Biochemist: The target is a putative metal-binding protein from Novispirillum itersonii: MTTEIIVCETCRHPDGTREKDGRTGGDALTETLRDAVASEDGIVIRTMKCLMACDRNCTAHVRAPGKMAYTLGRLSAEDESAGALLEYVRAYQKSETGVVPFRDWPQGVKGKFVSRAPAIGYDG

The starting nanobody, numbered sequentially along its chain, is: QVQLQESGGGLVQPGGSLRLSCAASGSTSSIEYMGWYRQAPGKQRELVAAITRFGDIDYADSVKGRFTISRDNAKNTVYLQMNSLKPEDTAVYYCTAGDYRYGKEYWGQGTQVTVSS

Computed backbone of the complex, before any changes:
Amino acid sequence: MTTEIIVCETCRHPDGTREKDGRTGGDALTETLRDAVASEDGIVIRTMKCLMACDRNCTAHVRAPGKMAYTLGRLSAEDESAGALLEYVRAYQKSETGVVPFRDWPQGVKGKFVSRAPAIGYDG
Amino acid sequence: QVQLQESGGGLVQPGGSLRLSCAASGSTSSIEYMGWYRQAPGKQRELVAAITRFGDIDYADSVKGRFTISRDNAKNTVYLQMNSLKPEDTAVYYCTAGDYRYGKEYWGQGTQVTVSS
């Protein structure tokens, strides 16, 4: 099962800066995540133009087949922030439902959850 | 931007009950979770219970079955019903909340719970 992290490629950096060294907050986050993820981890880093939550930049969407999907915001390419996101995603991989118990939320993702969406075929 | 006010602490005998309340005020529209941590003298602060805005609840193993967290969304208030209290539950209990719009975590000043004969 492949877990996707979909980063908003047009997001500003969390401080509101549009670009640093020619890179948006989303570009920087994507690069940091790709550098940190090995091909055998079951994690794929993807991008898209906008996740429609730009006021909470930078944003990323975490999903896998059959699991609740989550959008997180206020993410940055800083090692602490990107590392917290990946730690969360590894717990998400282990979760059958996609729900990660609060005790397993890394400090760096607390306060970062924007929204969720159910898996295809969700009955309620 | 979010202020947390705890209440309901006090002195209780073993086996007794207390109900803690934590009211959130200020910019509360984007609260992601609310919950309770506790810190006993000489110990690290530890999670007791949390409830996310998605309705997911998590309890520390040491309180499962004895404590119940609940939320009144209309009042932005979380409650911790503590039953079958033990001396080991003696601690300062802190309310916490996370705000997903600004990515910030807020803490109350804490309320003392003492379980003693």
């Amino acid at each position: 099962m492949t877990t996707e992290i979909i980063v908003c490629e047009t997001c500003r950096h969390p401080d509101g800066t549009r670009e640093k060294d020619g890179r948006t907050g989303g570009d920087a986050l994507t690069e940091t995540l790709r550098d940190a993820v090995a091909s055998e981890d079951g994690i794929v880093i993807r991008t898209m133009k906008c996740l429609m939550a730009c006021d909470r930049n930078c944003t990323a969407h975490v999903r896998a087949p059959g699991k609740m999907a989550y959008t997180l915001g206020r993410l940055s390419a800083e090692d602490e922030s990107a590392g917290a996101l990946l730690e969360y995603v590894r717990a998400y991989q282990k979760s059958e439902t996609g729900v990660v118990p609060f005790r397993d939320w890394p400090q760096g993702v607390k306060g970062k959850f924007v929204s969720r969406a159910p898996a295809i075929g969700y009955d309620g | 931007q979010v202020q947390l006010q705890e209440s309901g602490g006090g002195l209780v005998q073993p086996g007794g009950s207390l109900r803690l309340s934590c009211a959130a005020s200020g910019s509360t529209s984007s609260i992601e979770y609310m919950g309770w941590y506790r810190q006993a003298p000489g110990k690290q602060r530890e999670l007791v219970a949390a409830i996310t805005r998605f309705g997911d609840i998590d309890y520390a193993d040491s309180v499962k079955g004895r404590f119940t967290i609940s939320r009144d969304n209309a009042k932005n208030t979380v409650y911790l019903q503590m039953n079958s209290l033990k001396p080991e539950d003696t601690a300062v209990y802190y309310c916490t909340a996370g705000d997903y719009r600004y990515g910030k975590e807020y803490w109350g000043q804490g309320t003392q719970v003492t379980v003693s004969s």

Structural biologist: All structures and binding effects discussed here are predicted, not measured.

Biochemist: Does the binder gain or lose affinity with R53L, in CDR2?

Structural biologist: Neither; predicted affinity is about the same, so the starting design remains the incumbent. The arginine hydrogen-bonds to the backbone of target V114, whereas leucine finds no lasting partner. Elsewhere, binder E105 gains a salt bridge to target K110 and binder R101 escapes the like charge of target R56, which may compensate.

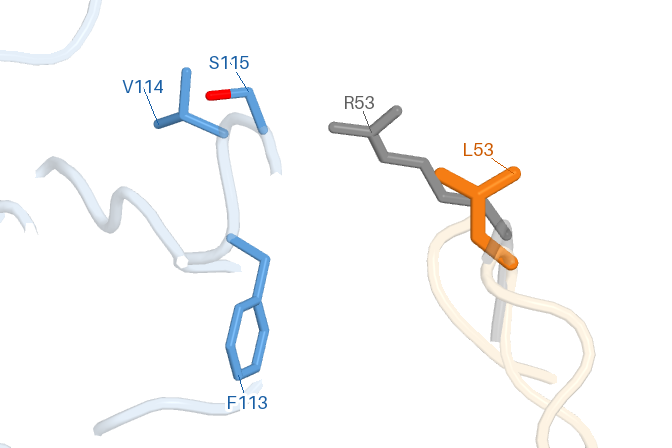
R53L beside target F113, V114 and S115, with the old side chain gray, the new one orange and target residues blue. Each close-up shows one of several predicted models, with close polar atoms joined by dashes; some don't hold up in repeat predictions, and the text doesn't count them.

Biochemist: What consequence does F54I in CDR2, with Y102H in CDR3, have for binding?

Structural biologist: Predicted binding becomes weaker, and both are dropped. Binder F54 lies against target Y70, F113, S115 and R116, while binder Y102 only grazes target R74. The variant cannot be placed reliably, and neither change can be blamed alone.

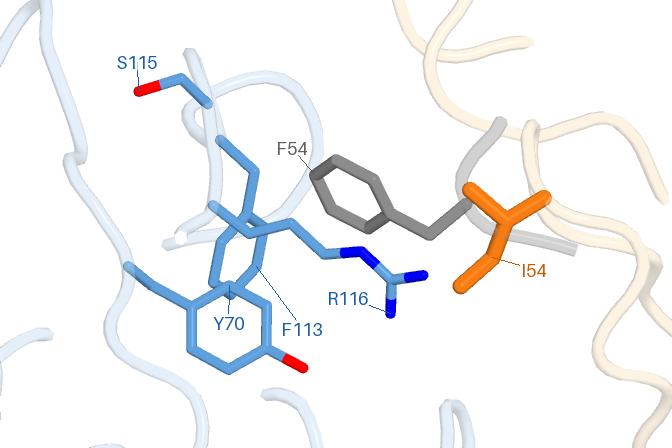
F54I with target Y70, F113, S115 and R116.

Biochemist: What is the expected effect of E32L, in CDR1?

Structural biologist: It is expected to diminish binding greatly. The glutamate rests against target W105, G111 and F113 and hydrogen-bonds to the backbone of G111, K112 and F113. Leucine's side chain cannot accept those bonds, which may be why no convincing complex emerges.

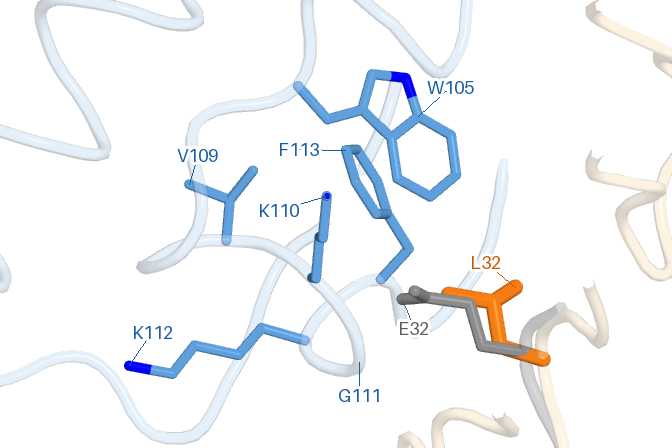
E32L with target W105 and V109 through F113.

Biochemist: How does G98D, in CDR3, alter the interaction?

Structural biologist: The modelled interaction is sharply diminished. The glycine has no consistent target contact and the variant has no reliable placement, so contacts do not explain it. Perhaps a charged side chain does not fit here.

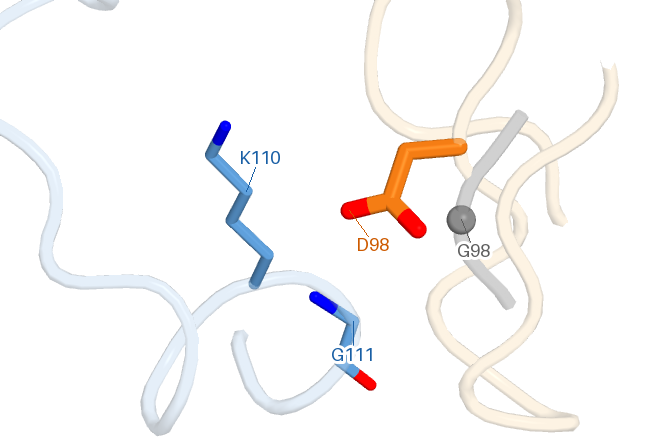
G98D with target K110 and G111.

Biochemist: Does the E32T variant gain or lose affinity?

Structural biologist: It loses a great deal of predicted affinity, and its position on the target becomes uncertain. Threonine is polar, but probably too short to reach the backbone groups that glutamate holds.

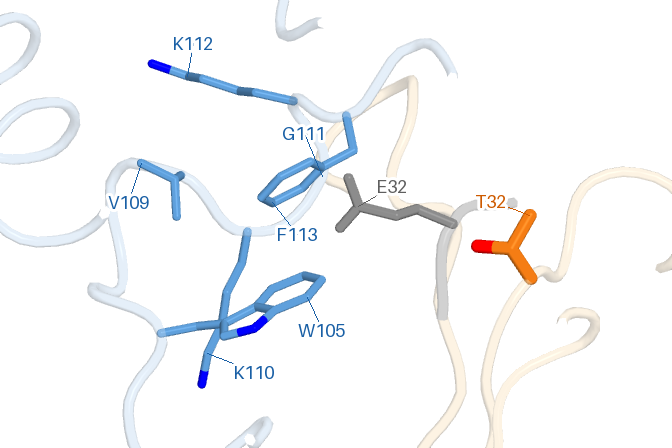
E32T with target W105 and V109 through F113.

Biochemist: What does Y59F, in CDR2, do to binding?

Structural biologist: Computed binding is essentially unchanged, and the incumbent stays. This residue hydrogen-bonds to target R103 through its own backbone, which phenylalanine also does without the hydroxyl.

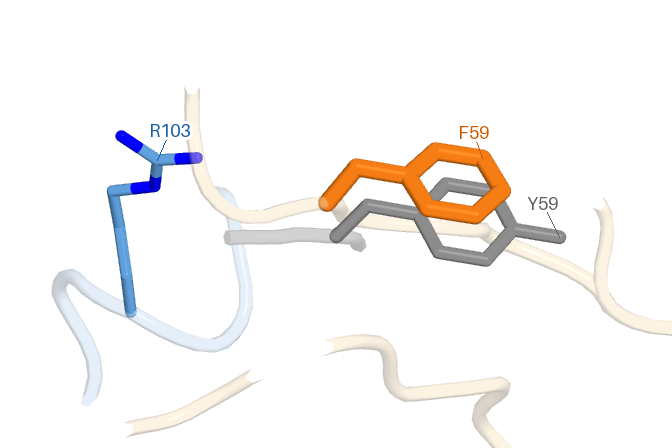
Y59F with target R103.

Biochemist: What should I expect from E105N, in CDR3?

Structural biologist: It is expected to enhance binding, and this variant becomes the incumbent. Glutamate hydrogen-bonds to target Q107; asparagine instead lies against target K110 and bonds to its backbone. That exchange seems to outweigh the lost contact between binder Y100 and target R56.

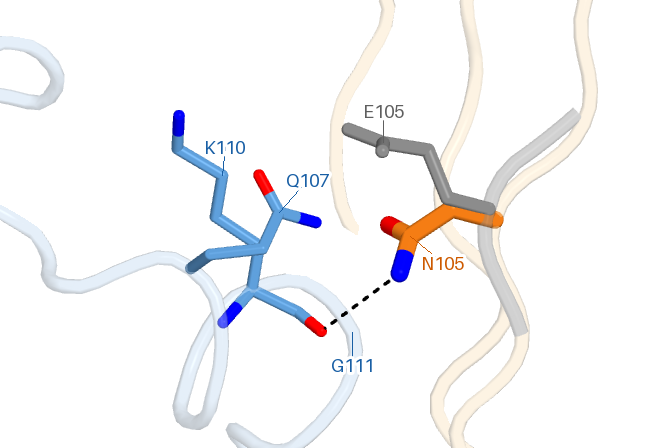
E105N with target Q107, K110 and G111.

Biochemist: How does E32Y, together with T52N in CDR2, alter the interaction?

Structural biologist: The predicted interaction is greatly diminished, with no dependable binding position. The pair removes both the carboxylate that holds the target backbone and the threonine that rests on target W105. Either loss, or tyrosine's bulk, could be responsible.

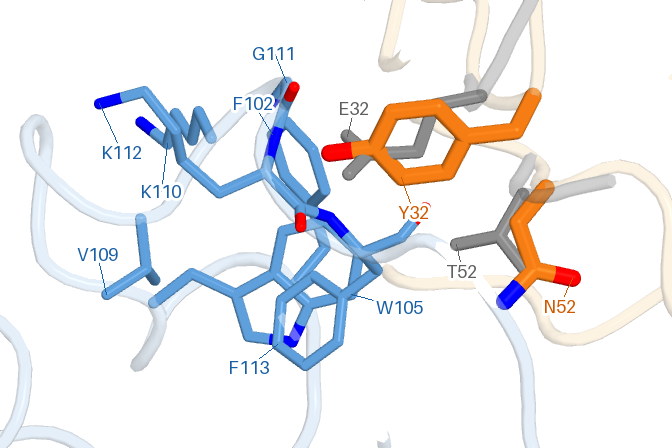
E32Y and T52N laid onto the earlier design's pose, with target F102, W105 and V109 through F113.

Biochemist: With N105 in place, does E32L gain or lose affinity?

Structural biologist: It again loses heavily in predicted affinity and has no settled placement. Binder N105 apparently cannot make up for the glutamate's missing hydrogen bonds.

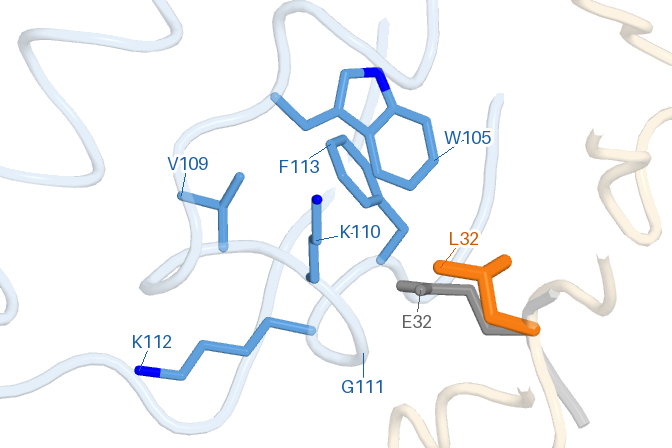
E32L with target W105 and V109 through F113.

Biochemist: What consequence does Y33R, in CDR1, have?

Structural biologist: Modelled binding becomes far weaker. The tyrosine sits against target F102 and K110, and arginine would bring a flexible, positive side chain near that lysine. Repulsion is plausible, though there is no trustworthy structure to confirm it.

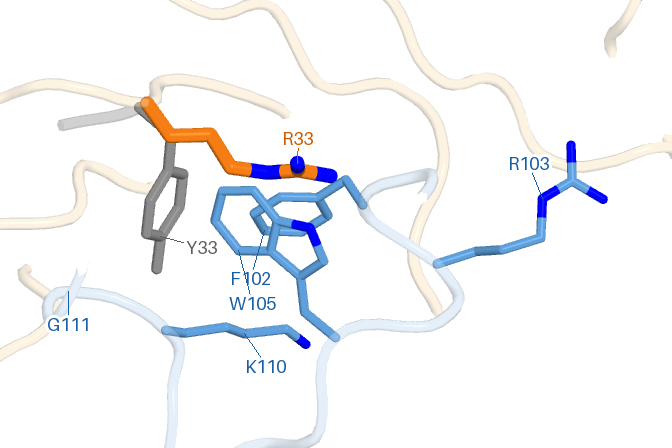
Y33R laid onto the earlier design's pose, with target F102, R103, W105, K110 and G111.

Biochemist: And the expected effect of Y33H?

Structural biologist: It is expected to enhance binding, and joins E105N in the incumbent. Histidine touches target F102 and K110 just as tyrosine does, so the contacts leave the gain unexplained. A smaller, mostly neutral ring may simply fit better.

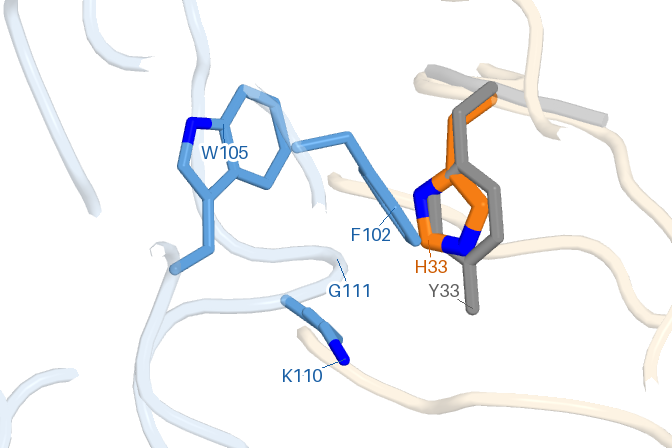
Y33H with target F102, W105, K110 and G111.

Biochemist: How does Y100N, in CDR3, alter the interaction?

Structural biologist: The computed interaction is enhanced, and the change is kept. In the incumbent, tyrosine leans on target F113 and V114. Asparagine still touches F113, bonds to its backbone, and bonds to target R56 through both side chain and backbone. This polar network probably repays the loss of binder R53's bond to target V114.

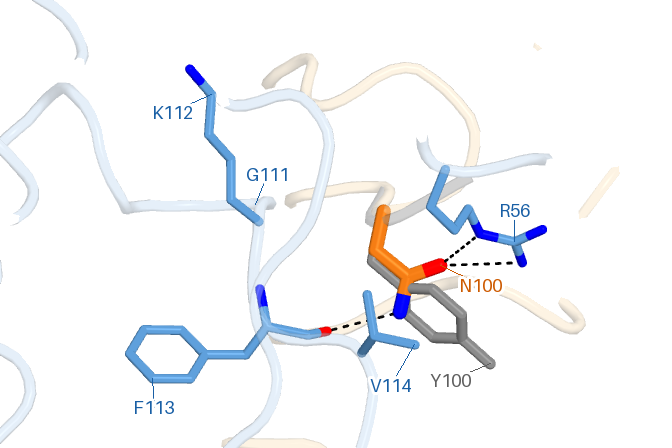
Y100N with target R56 and G111 through V114.

Biochemist: Does Y59F gain or lose affinity on this incumbent?

Structural biologist: Neither; predicted affinity is about the same, so tyrosine stays. Either ring only brushes target R103, suggesting again that the hydroxyl contributes little.

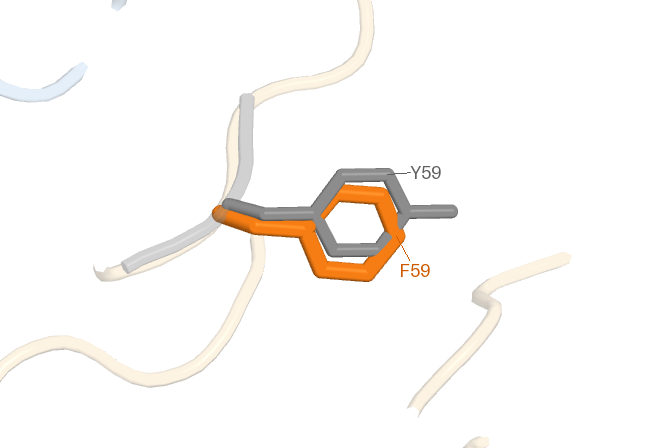
Y59F, with no target residue close enough to be drawn.

Biochemist: What do F54S and Y102D together do to binding?

Structural biologist: Predicted binding becomes stronger, and both enter the incumbent. The contacts do not show why: serine gives up phenylalanine's broad packing and only skims target R116, while aspartate, like tyrosine, hardly meets target R74. A negative charge near that arginine might help, but neither change can be credited alone.

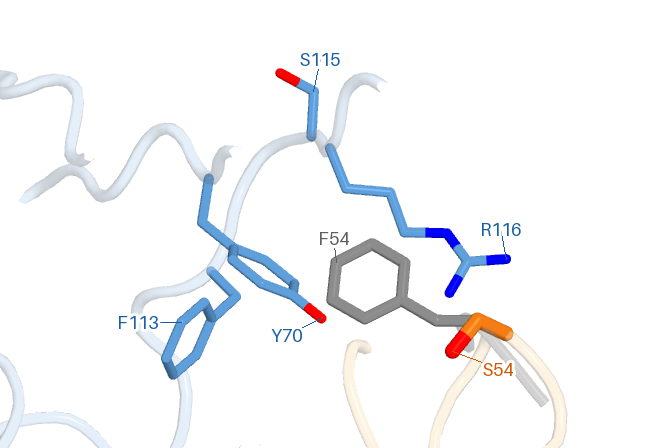
F54S with target Y70, F113, S115 and R116.

Biochemist: What is the expected effect of G103E, in CDR3?

Structural biologist: It is expected to diminish binding severely, leaving no well-defined complex. The glycine lies just within reach of target R74, K110, G111 and K112. Despite those positive neighbours, glutamate may lack room or disturb a loop shape that needs glycine.

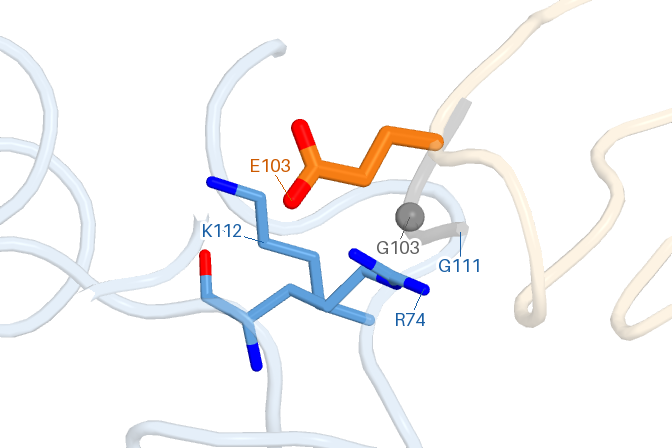
G103E with target R74, G111 and K112.

Biochemist: How do E32V and S54W together alter the interaction?

Structural biologist: They leave the modelled interaction about as strong, so the incumbent stands. Valine loses the glutamate's hydrogen bonds and touches only target G111. Tryptophan covers target W105, F113 and R116, and binder R101 gains contact with target R56. The large ring may offset the loss by taking over some of glutamate's packing partners, though neither change is tested alone.

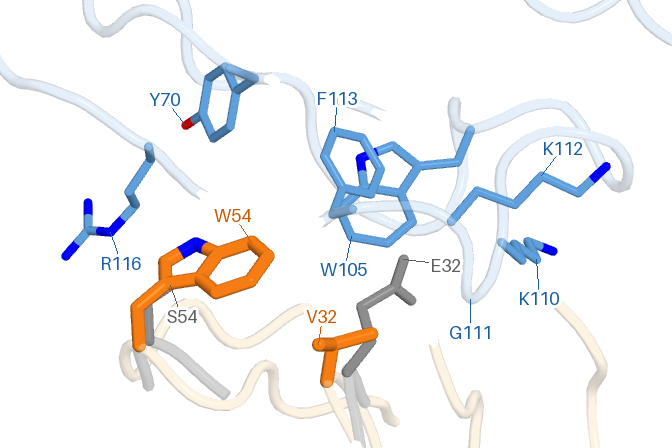
E32V and S54W with target Y70, W105, K110 through F113, and R116.

Biochemist: Does the D102S variant gain or lose affinity?

Structural biologist: Neither; computed affinity is roughly conserved, and aspartate stays. Both residues only graze target R74, while binder R101 gains a salt bridge to target D55. Either the charge at binder position 102 matters little, or that bridge compensates.

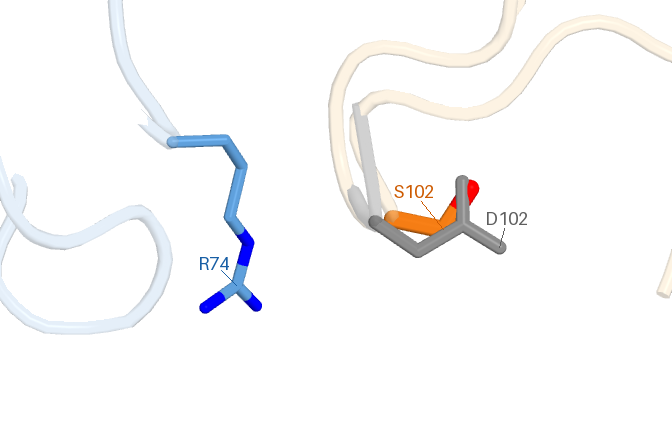
D102S with target R74.

Biochemist: What consequence does E32P have?

Structural biologist: Predicted binding becomes much weaker, with no reliable placement. Proline cannot reproduce the glutamate's bonds to the target backbone, and its rigid ring may also distort CDR1.

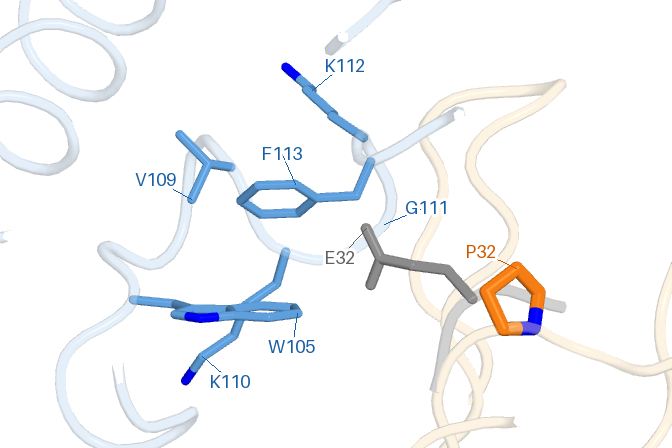
E32P laid onto the earlier design's pose, with target W105 and V109 through F113.

Biochemist: Which design is best overall?

Structural biologist: The one carrying Y33H, F54S, Y100N, Y102D and E105N, predicted to bind far better than the start: QVQLQESGGGLVQPGGSLRLSCAASGSTSSIEHMGWYRQAPGKQRELVAAITRSGDIDYADSVKGRFTISRDNAKNTVYLQMNSLKPEDTAVYYCTAGDNRDGKNYWGQGTQVTVSS

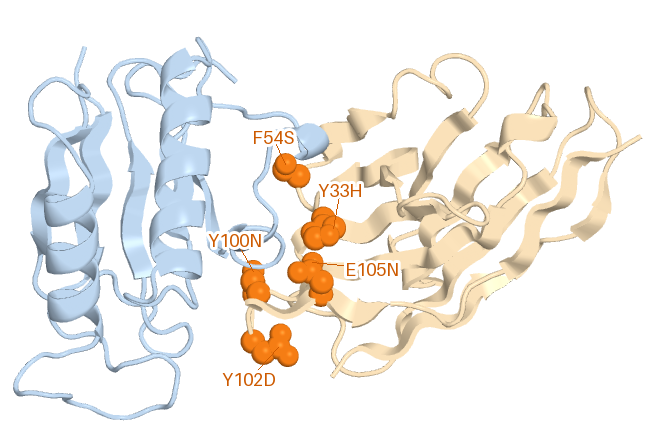
The whole final complex, with the target pale blue, the binder pale orange and side chains that differ from the start as orange spheres.

Biochemist: What does this target want from a binder?

Structural biologist: The predictions favor polar side chains that hydrogen-bond to the backbone of the target loop from K110 to F113. Binder E32 is central, joined by asparagines at 100 and 105. Binder N100 also holds target R56, and framework Y37 bonds to target K110.

Beside that loop, they favor a compact ring at binder position 33, against target F102 and K110. Binder L47 and A50 also cover target F102, binder T52 meets target W105, and binder D58 and D61 form salt bridges with target R103, though no variant isolates these contributions. Binder positions 53, 59 and 102 look more tolerant, and 54 need not be aromatic.

The predictions argue against arginine at binder position 33, acidic replacements for the glycines at 98 and 103, and giving up E32. The only variant that loses that glutamate without a large predicted cost pairs valine there with tryptophan at 54, and it brings no gain.